The target is the tetrathionate reductase two-component response regulator from Moellerella wisconsensis.

Target sequence: MPIIHLVDDDPDVTDACQFLLETLGYESQVWNNSKNFIENVDLLTEGIVLLDMRMPEIDGRQVYKKLLDAHSTLAVIFLSAHGDIPMAVEQMKFGAIDFLQKPIDSQSLINALAHAEIATRKATQKYINMQRYHSLTPREKNICAYVIQGMLNREIADVACVSVRTVEVHRSRVMEKMAVKNIAELVNIMQSVNI

Starting binder sequence: SKPDFSLDEEVIERLLQMEDFSDEDVEALIRYMEDFIENAPNMSKEDMLRNWMDVHNIVRRVVKRHPDHPNVERLEELLEELKERIRRIIRRQ

Computed backbone of the complex, before any changes:
Amino acid sequence: MPIIHLVDDDPDVTDACQFLLETLGYESQVWNNSKNFIENVDLLTEGIVLLDMRMPEIDGRQVYKKLLDAHSTLAVIFLSAHGDIPMAVEQMKFGAIDFLQKPIDSQSLINALAHAEIATRKATQKYINMQRYHSLTPREKNICAYVIQGMLNREIADVACVSVRTVEVHRSRVMEKMAVKNIAELVNIMQSVNI
Amino acid sequence: SKPDFSLDEEVIERLLQMEDFSDEDVEALIRYMEDFIENAPNMSKEDMLRNWMDVHNIVRRVVKRHPDHPNVERLEELLEELKERIRRIIRRQ
């Protein structure tokens, strides 16, 4: 299960929420200072952020903007004491998972966390696949493109002006770097990174 | 068998809707919390967690509205006792 980051300047709120999460079987880390959260959290791992809208110095919208700018894989659920619908709608347009009103209802939290877990896992896998793709050399990227088009090794060799043996070596390196066992897996990954 | 702890649901629902609290309201909250601690082993996990969040919310509002109330210390003691009681029940599951 992904770690949950509780970002709210009110320690009474974070204590209650952390206890609720503990009883639901989630591991959580509390951040009562939003600047400290931004400076110290790992933005590119599986994780869920329960993010208060109103905080001193750096509010929830500013925190979320920083996560978006960093292409964070963390999934965000906003918390609001007032349920500000226009503010919530604005953040949902930018990809926030959900908006929950304080005091947090346990069933609404469970539902939002289930969606957020799927979202952060998918974002993290996409990030990993993108990093793997960027580790390919220019030649390996070309071979990868031909392979996902369904070209035979001989056809690739003709187009790339190399031997069939050279194609086999590069294809093996592509499969290894992309961490796939077969072409079907490679095709699926390449679709997810939107090439 | 499922727990039949719904005692004083009218009390907790009333307190949840209130913006301010009399001494009598605080005493009713204390009695509810004491009953909750005693009967927690007979409650479902879902009921325990829902009642915890309700009670926590009300206590927090009482303390915020009346930080100098003589029962603030008692309310906070009861919250910690209830939290620990719930932990022990859940760990045995």

None of these binders has been made or tested, so every structure and binding effect described here is a prediction.

## Variant 1: Ile90Leu

Ile90, in the binder's fourth helix, rests against the target's Thr23. What happens if it becomes leucine?

Result: Ile90Leu is predicted to be tolerated, with no real change, and the starting binder remains the working design. Leucine meets the same threonine, so this contact probably accepts either branching pattern.

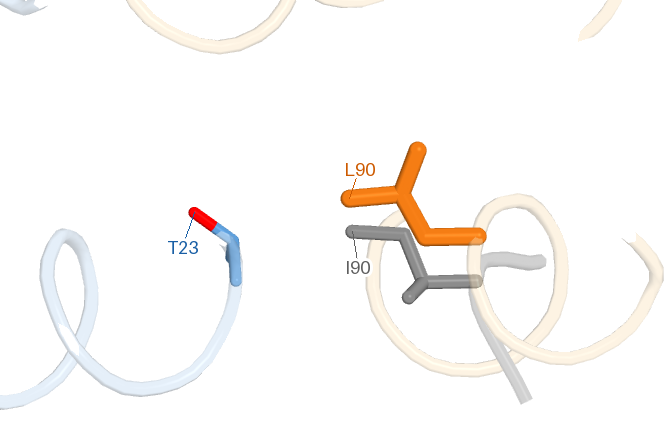
Ile90Leu beside the target's Thr23, with the old side chain in gray, the new one in orange and target residues in blue. Each close-up shows one of several predicted models, with close polar atoms joined by dashes; some don't hold up in repeat predictions, and the text doesn't count them.

## Variant 2: Arg60Asn

Arg60, in the binder's third helix, lies against the target's Asp12 and forms a salt bridge with it. How does a shorter, neutral asparagine compare?

Result: Affinity is expected to stay about the same, and Arg60 stays. Asparagine still touches Asp12 but cannot pair with its charge. Meanwhile, the binder's His56 gains a hydrogen bond to the target's Asp15, and the binder's Lys64 a salt bridge to Asp10, which may offset the loss.

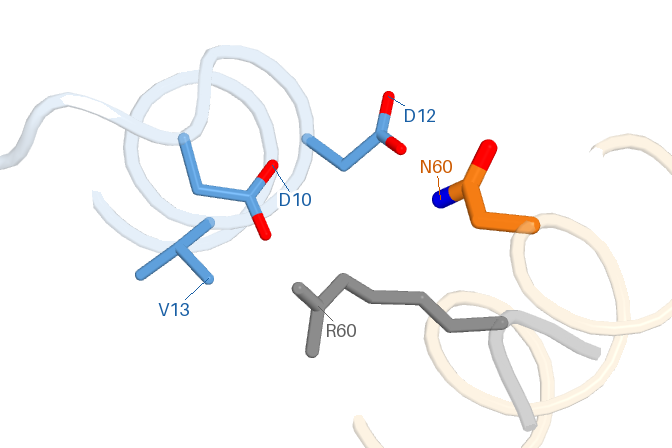
Arg60Asn with the target's Asp10, Asp12 and Val13.

## Variant 3: His56Met

The binder's His56, also in helix 3, hydrogen-bonds to the backbone of the target's Asp12 and sits against Ala16. What does methionine do here?

Result: The modelled interaction gets weaker, so histidine is kept. Methionine preserves the Ala16 contact but loses the hydrogen bond. Beside this acidic stretch of the target, hydrophobic contact alone seems a poor substitute for a polar ring.

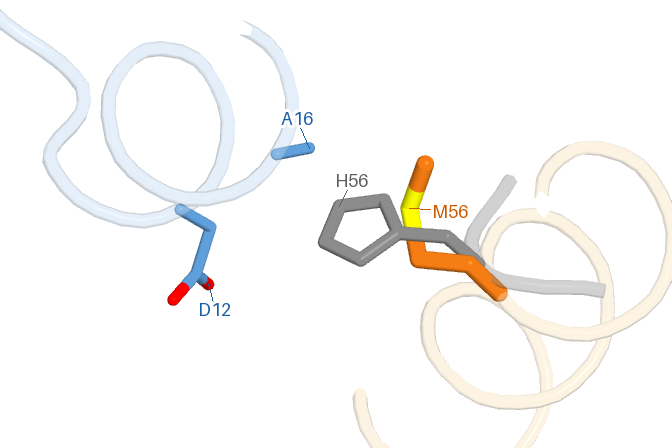
His56Met with the target's Asp12 and Ala16.

## Variant 4: Lys83Ile

Lys83 in the binder's helix 4 leans on the target's Phe19. How does isoleucine fare next to that aromatic ring?

Result: Lys83Ile is expected to reduce affinity and is dropped. Isoleucine still touches Phe19, but the salt bridge between the binder's Arg60 and the target's Asp12 disappears. Lysine may suit this spot because it offers both a flexible hydrocarbon stem for the ring and a positive tip for an acidic surface.

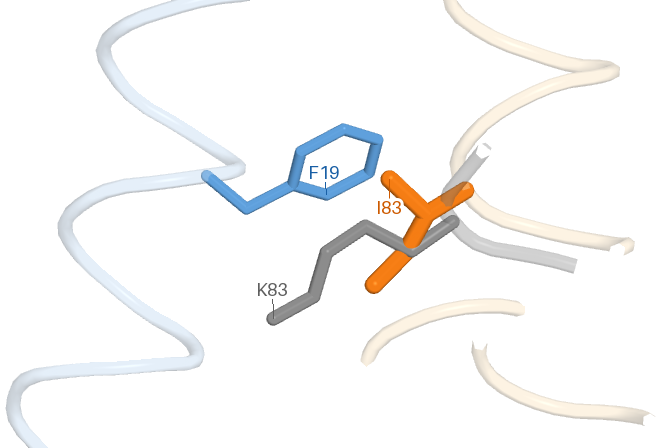
Lys83Ile beside the target's Phe19.

## Variant 5: Arg60Ser

The binder's Arg60 still holds its salt bridge to the target's Asp12. What follows from shortening it to serine?

Result: This variant is expected to be a stronger binder, and it becomes the working design. Serine touches Asp12 and hydrogen-bonds to it. As with asparagine, the binder's His56 bonds to Asp15 and its Lys64 pairs with Asp10. Removing the long arginine may let these neighbors settle against the target, and serine's own hydrogen bond, which asparagine did not make, could tip the balance.

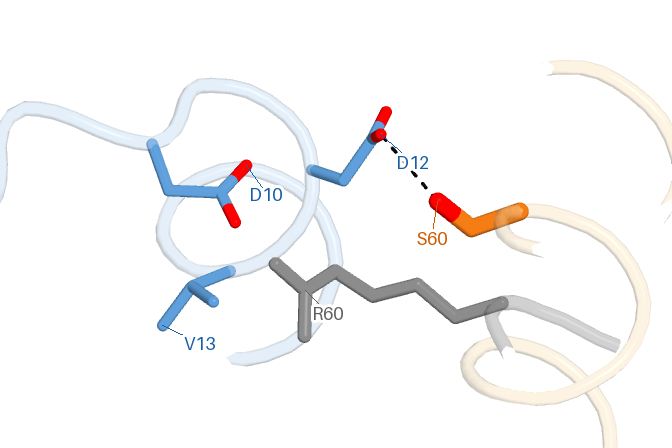
Arg60Ser with the target's Asp10, Asp12 and Val13.

## Variant 6: Arg87Asn

In helix 4, the binder's Arg87 lies along the target's Phe19 and forms a salt bridge with Glu22. What is the effect of asparagine there?

Result: The mutation is predicted to be severely damaging, and Arg87 is retained. The binder can no longer be placed reliably on the target, so there are no new contacts to read. Asparagine probably lacks both the reach to cover Phe19 and the charge to hold Glu22.

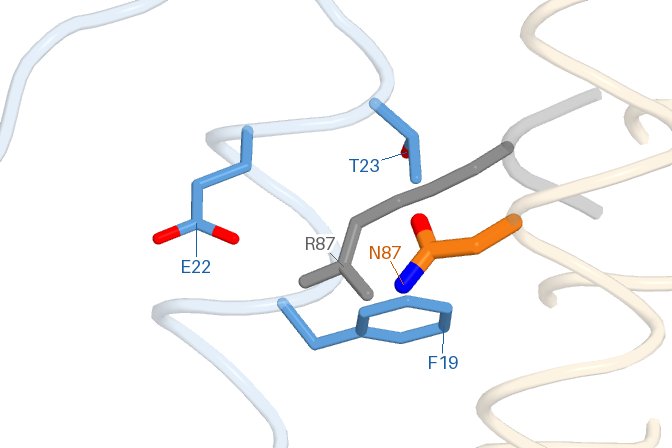
Arg87Asn with the target's Phe19, Glu22 and Thr23.

## Variant 7: Arg87Glu

Glutamate has a longer side chain than asparagine and carries a negative charge. How does it do in place of the binder's Arg87, next to the target's Phe19 and Glu22?

Result: A much weaker binder is expected, again without a dependable bound structure, and the mutation is discarded. Glutamate could repel Glu22, but neutral asparagine also does badly, so the loss of arginine's length and positive charge is the likelier common cause.

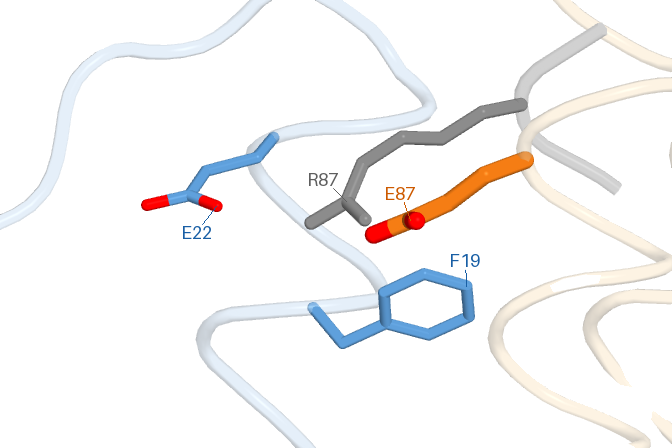
Arg87Glu with the target's Phe19 and Glu22.

## Variant 8: Met53Ala

Met53 extends from the binder's helix 3 to the target's Ala16 and Leu20. What happens when it is trimmed to alanine?

Result: Predicted affinity falls, and the working design keeps methionine. Alanine gives up both contacts and only grazes the target's Ile104. Its lone methyl group presumably leaves a gap over a hydrophobic patch that methionine can fill.

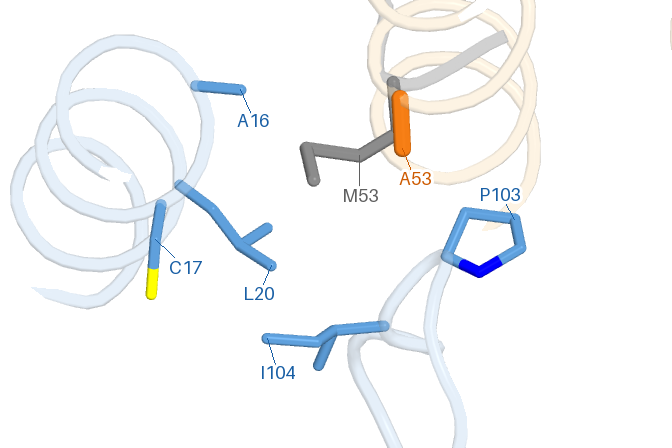
Met53Ala with the target's Ala16, Cys17, Leu20, Pro103 and Ile104.

## Variant 9: Lys64Tyr

In the working design, Lys64 of helix 3 forms salt bridges with the target's Asp10 and Asp12. How does tyrosine compare?

Result: Lys64Tyr weakens the modelled interaction and is set aside. Tyrosine finds no lasting contact with the target, and the binder's Ser60 loses its hydrogen bond to Asp12. The paired aspartates appear to favor a flexible, positively charged partner, which may also steady the neighboring contacts.

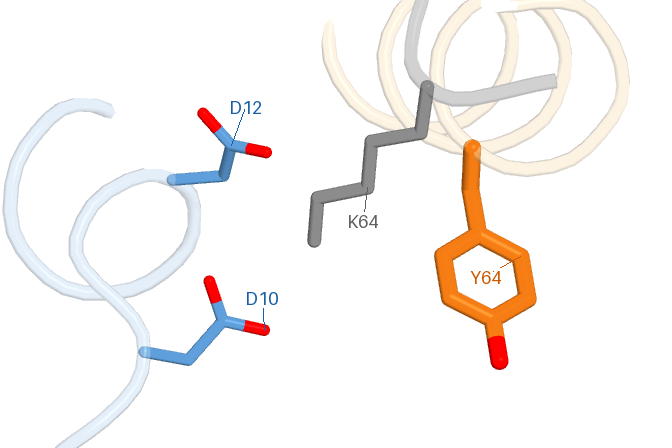
Lys64Tyr with the target's Asp10 and Asp12.

## Variant 10: Asn57His

Asn57 sits in the binder's helix 3 and makes no consistent contact with the target. Does histidine change anything?

Result: Asn57His is predicted to be advantageous and joins Arg60Ser in the working design. The histidine reaches the target's Pro103, and the binder's Met53 now also touches Ile104. Flat rings often sit well against proline, so the gain plausibly comes from extending the interface onto this part of the target.

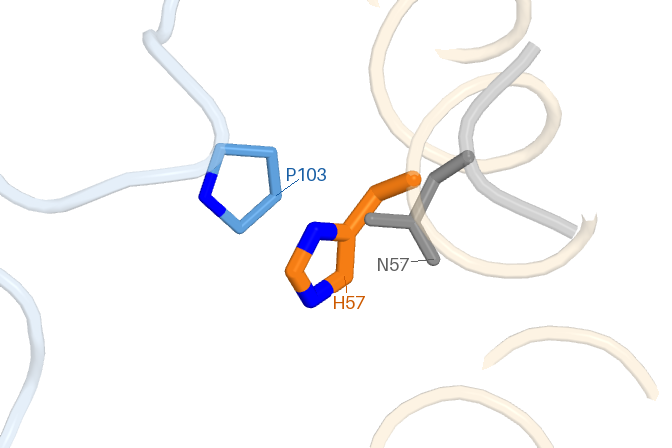
Asn57His beside the target's Pro103.

## Variant 11: Leu49Arg

The binder's Leu49, earlier in helix 3, contacts the target's Leu20, Thr23 and Ser106. What does a long, charged arginine do in this partly hydrophobic spot?

Result: The modelled interaction gets stronger, and Leu49Arg is carried forward. Arginine keeps leucine's contacts, adds the target's Leu24, and hydrogen-bonds to both the side chain and backbone of Thr23. The binder's Lys45 gives up its own bond to that backbone. Arginine's stem probably does leucine's job while its tip supplies polar bonds that leucine cannot.

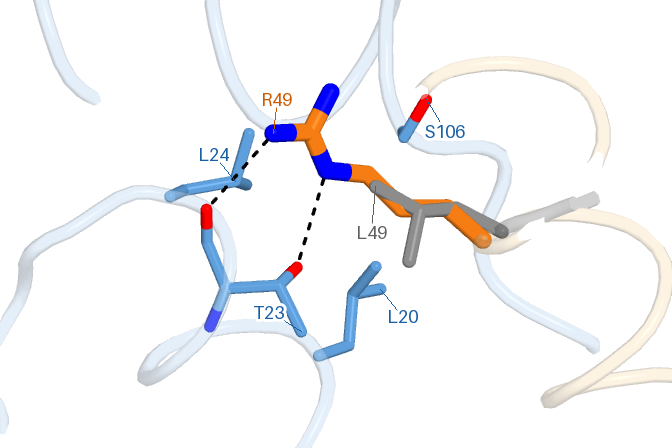
Leu49Arg with the target's Leu20, Thr23, Leu24 and Ser106.

## Variant 12: Ser6Ile

Ser6 lies in a loop near the binder's N-terminus, with no stable contact to the target. What comes of placing isoleucine there?

Result: The mutation is predicted to be tolerated but brings no clear gain, so serine stays. Isoleucine does not engage the target either, which likely explains why the swap matters so little.

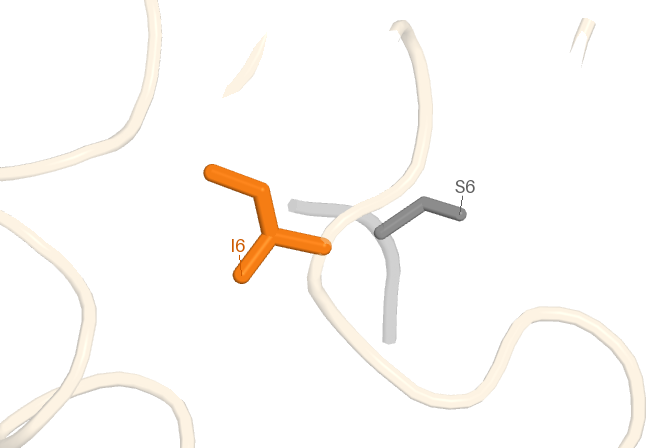
Ser6Ile, with no target residue near enough to be shown.

## Variant 13: Lys83Tyr

The binder's Lys83 now forms a salt bridge with the target's Asp15 while still touching Phe19. How does an aromatic tyrosine fare?

Result: Lys83Tyr is expected to reduce affinity sharply and is not adopted. No trustworthy binding position emerges. Like isoleucine, tyrosine removes the positive charge near Asp15, and its rigid ring may also crowd Phe19. The two mutations were made in different working designs, so their severity is hard to compare.

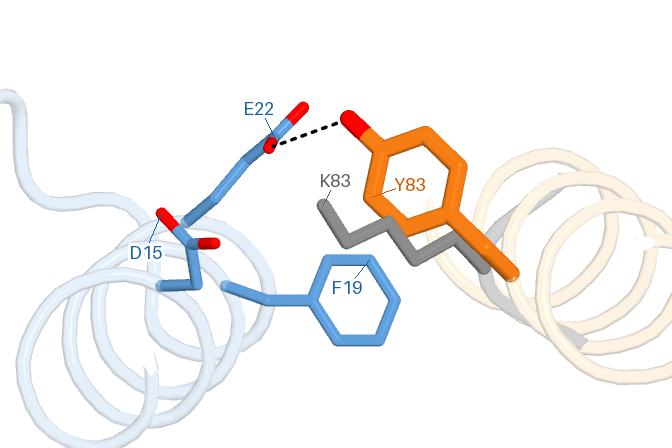
Lys83Tyr with the target's Asp15, Phe19 and Glu22.

## Variant 14: His56Ile

At this stage, the binder's His56 touches the target's Asp12 and Ala16 and hydrogen-bonds to Asp15. What happens with isoleucine in its place?

Result: The predicted damage is large, with no convincing bound arrangement, and His56 stays. Isoleucine, like methionine, cannot supply histidine's hydrogen bond. Together, the two variants suggest that this position needs a polar partner for the target's aspartate-rich surface.

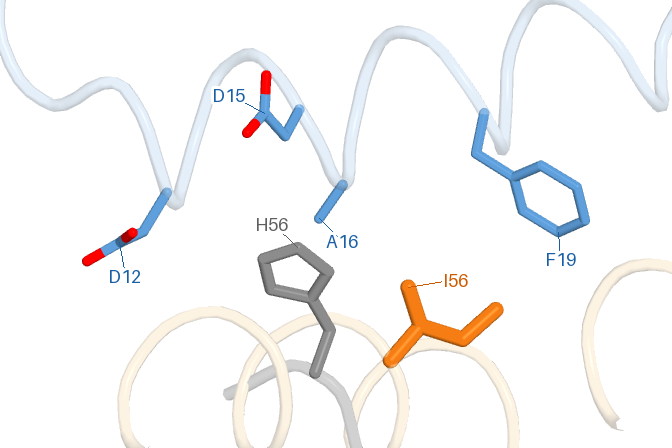
His56Ile with the target's Asp12, Asp15, Ala16 and Phe19.

## Variant 15: Ile90Leu

The binder's Ile90 still rests on the target's Thr23, which now also bonds to the binder's Arg49. How does leucine compare in this setting?

Result: Once again, the modelled interaction is essentially unchanged, and isoleucine is kept. Leucine maintains the Thr23 contact, suggesting that the two side chains remain interchangeable here.

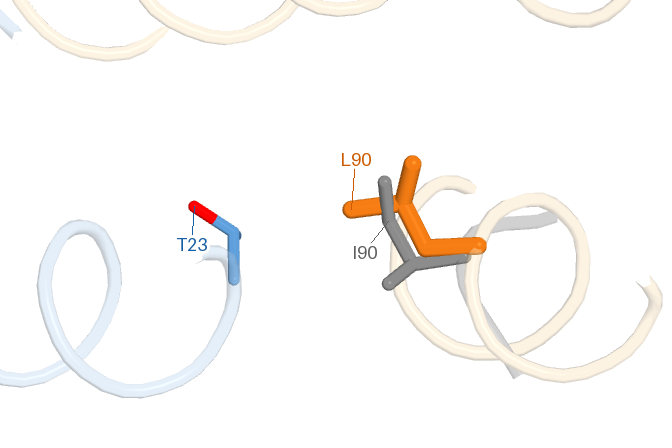
Ile90Leu beside the target's Thr23.

## What this target wants

The best design overall carries Leu49Arg + Asn57His + Arg60Ser. It is expected to be a much stronger binder than the starting sequence, and its interface is predicted with confidence.

Final binder sequence: SKPDFSLDEEVIERLLQMEDFSDEDVEALIRYMEDFIENAPNMSKEDMRRNWMDVHHIVSRVVKRHPDHPNVERLEELLEELKERIRRIIRRQ

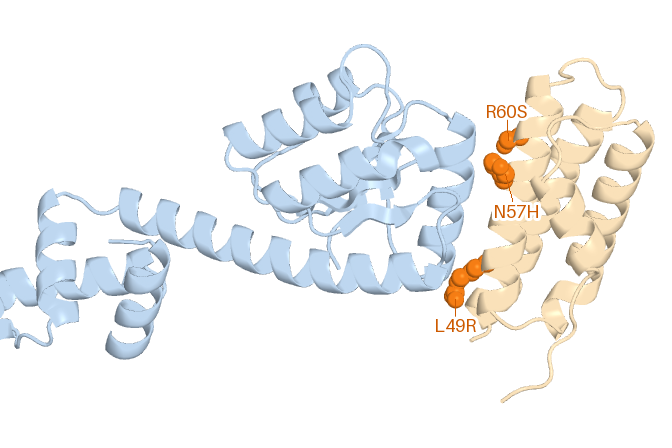
The whole final complex, with the target in pale blue, the binder in pale orange and the side chains that differ from the start as orange spheres.

The predictions favor a binder whose third and fourth helices cover the target's Ala16, Phe19 and Leu20 and meet the surrounding acidic residues with positive or hydrogen-bonding groups. The binder's Trp52, Met53 and Ile86 form the hydrophobic center, where methionine is preferred to alanine at position 53. At the target's Thr23, the binder's Arg49 combines nonpolar contact with hydrogen bonds, while isoleucine or leucine serves at position 90.

Along the acidic side, the models favor the binder's Lys64 for Asp10 and Asp12, His56 and Lys83 for Asp15, and Arg87 for Glu22, which also pairs with the binder's Arg91. Small, polar serine is preferred at position 60, and histidine at 57. Neither Ser60's hydrogen bond nor His57's contact with Pro103 persists in the final model, however, so the reasons for those gains remain tentative.

The predictions argue against hydrophobic replacements for His56, uncharged ones for Lys64 or Lys83, and short neutral or acidic ones for Arg87. Positive charge is not favored everywhere, as position 60 shows, but long basic side chains that rest on a hydrophobic surface while bonding to a polar neighbor appear to suit this target especially well.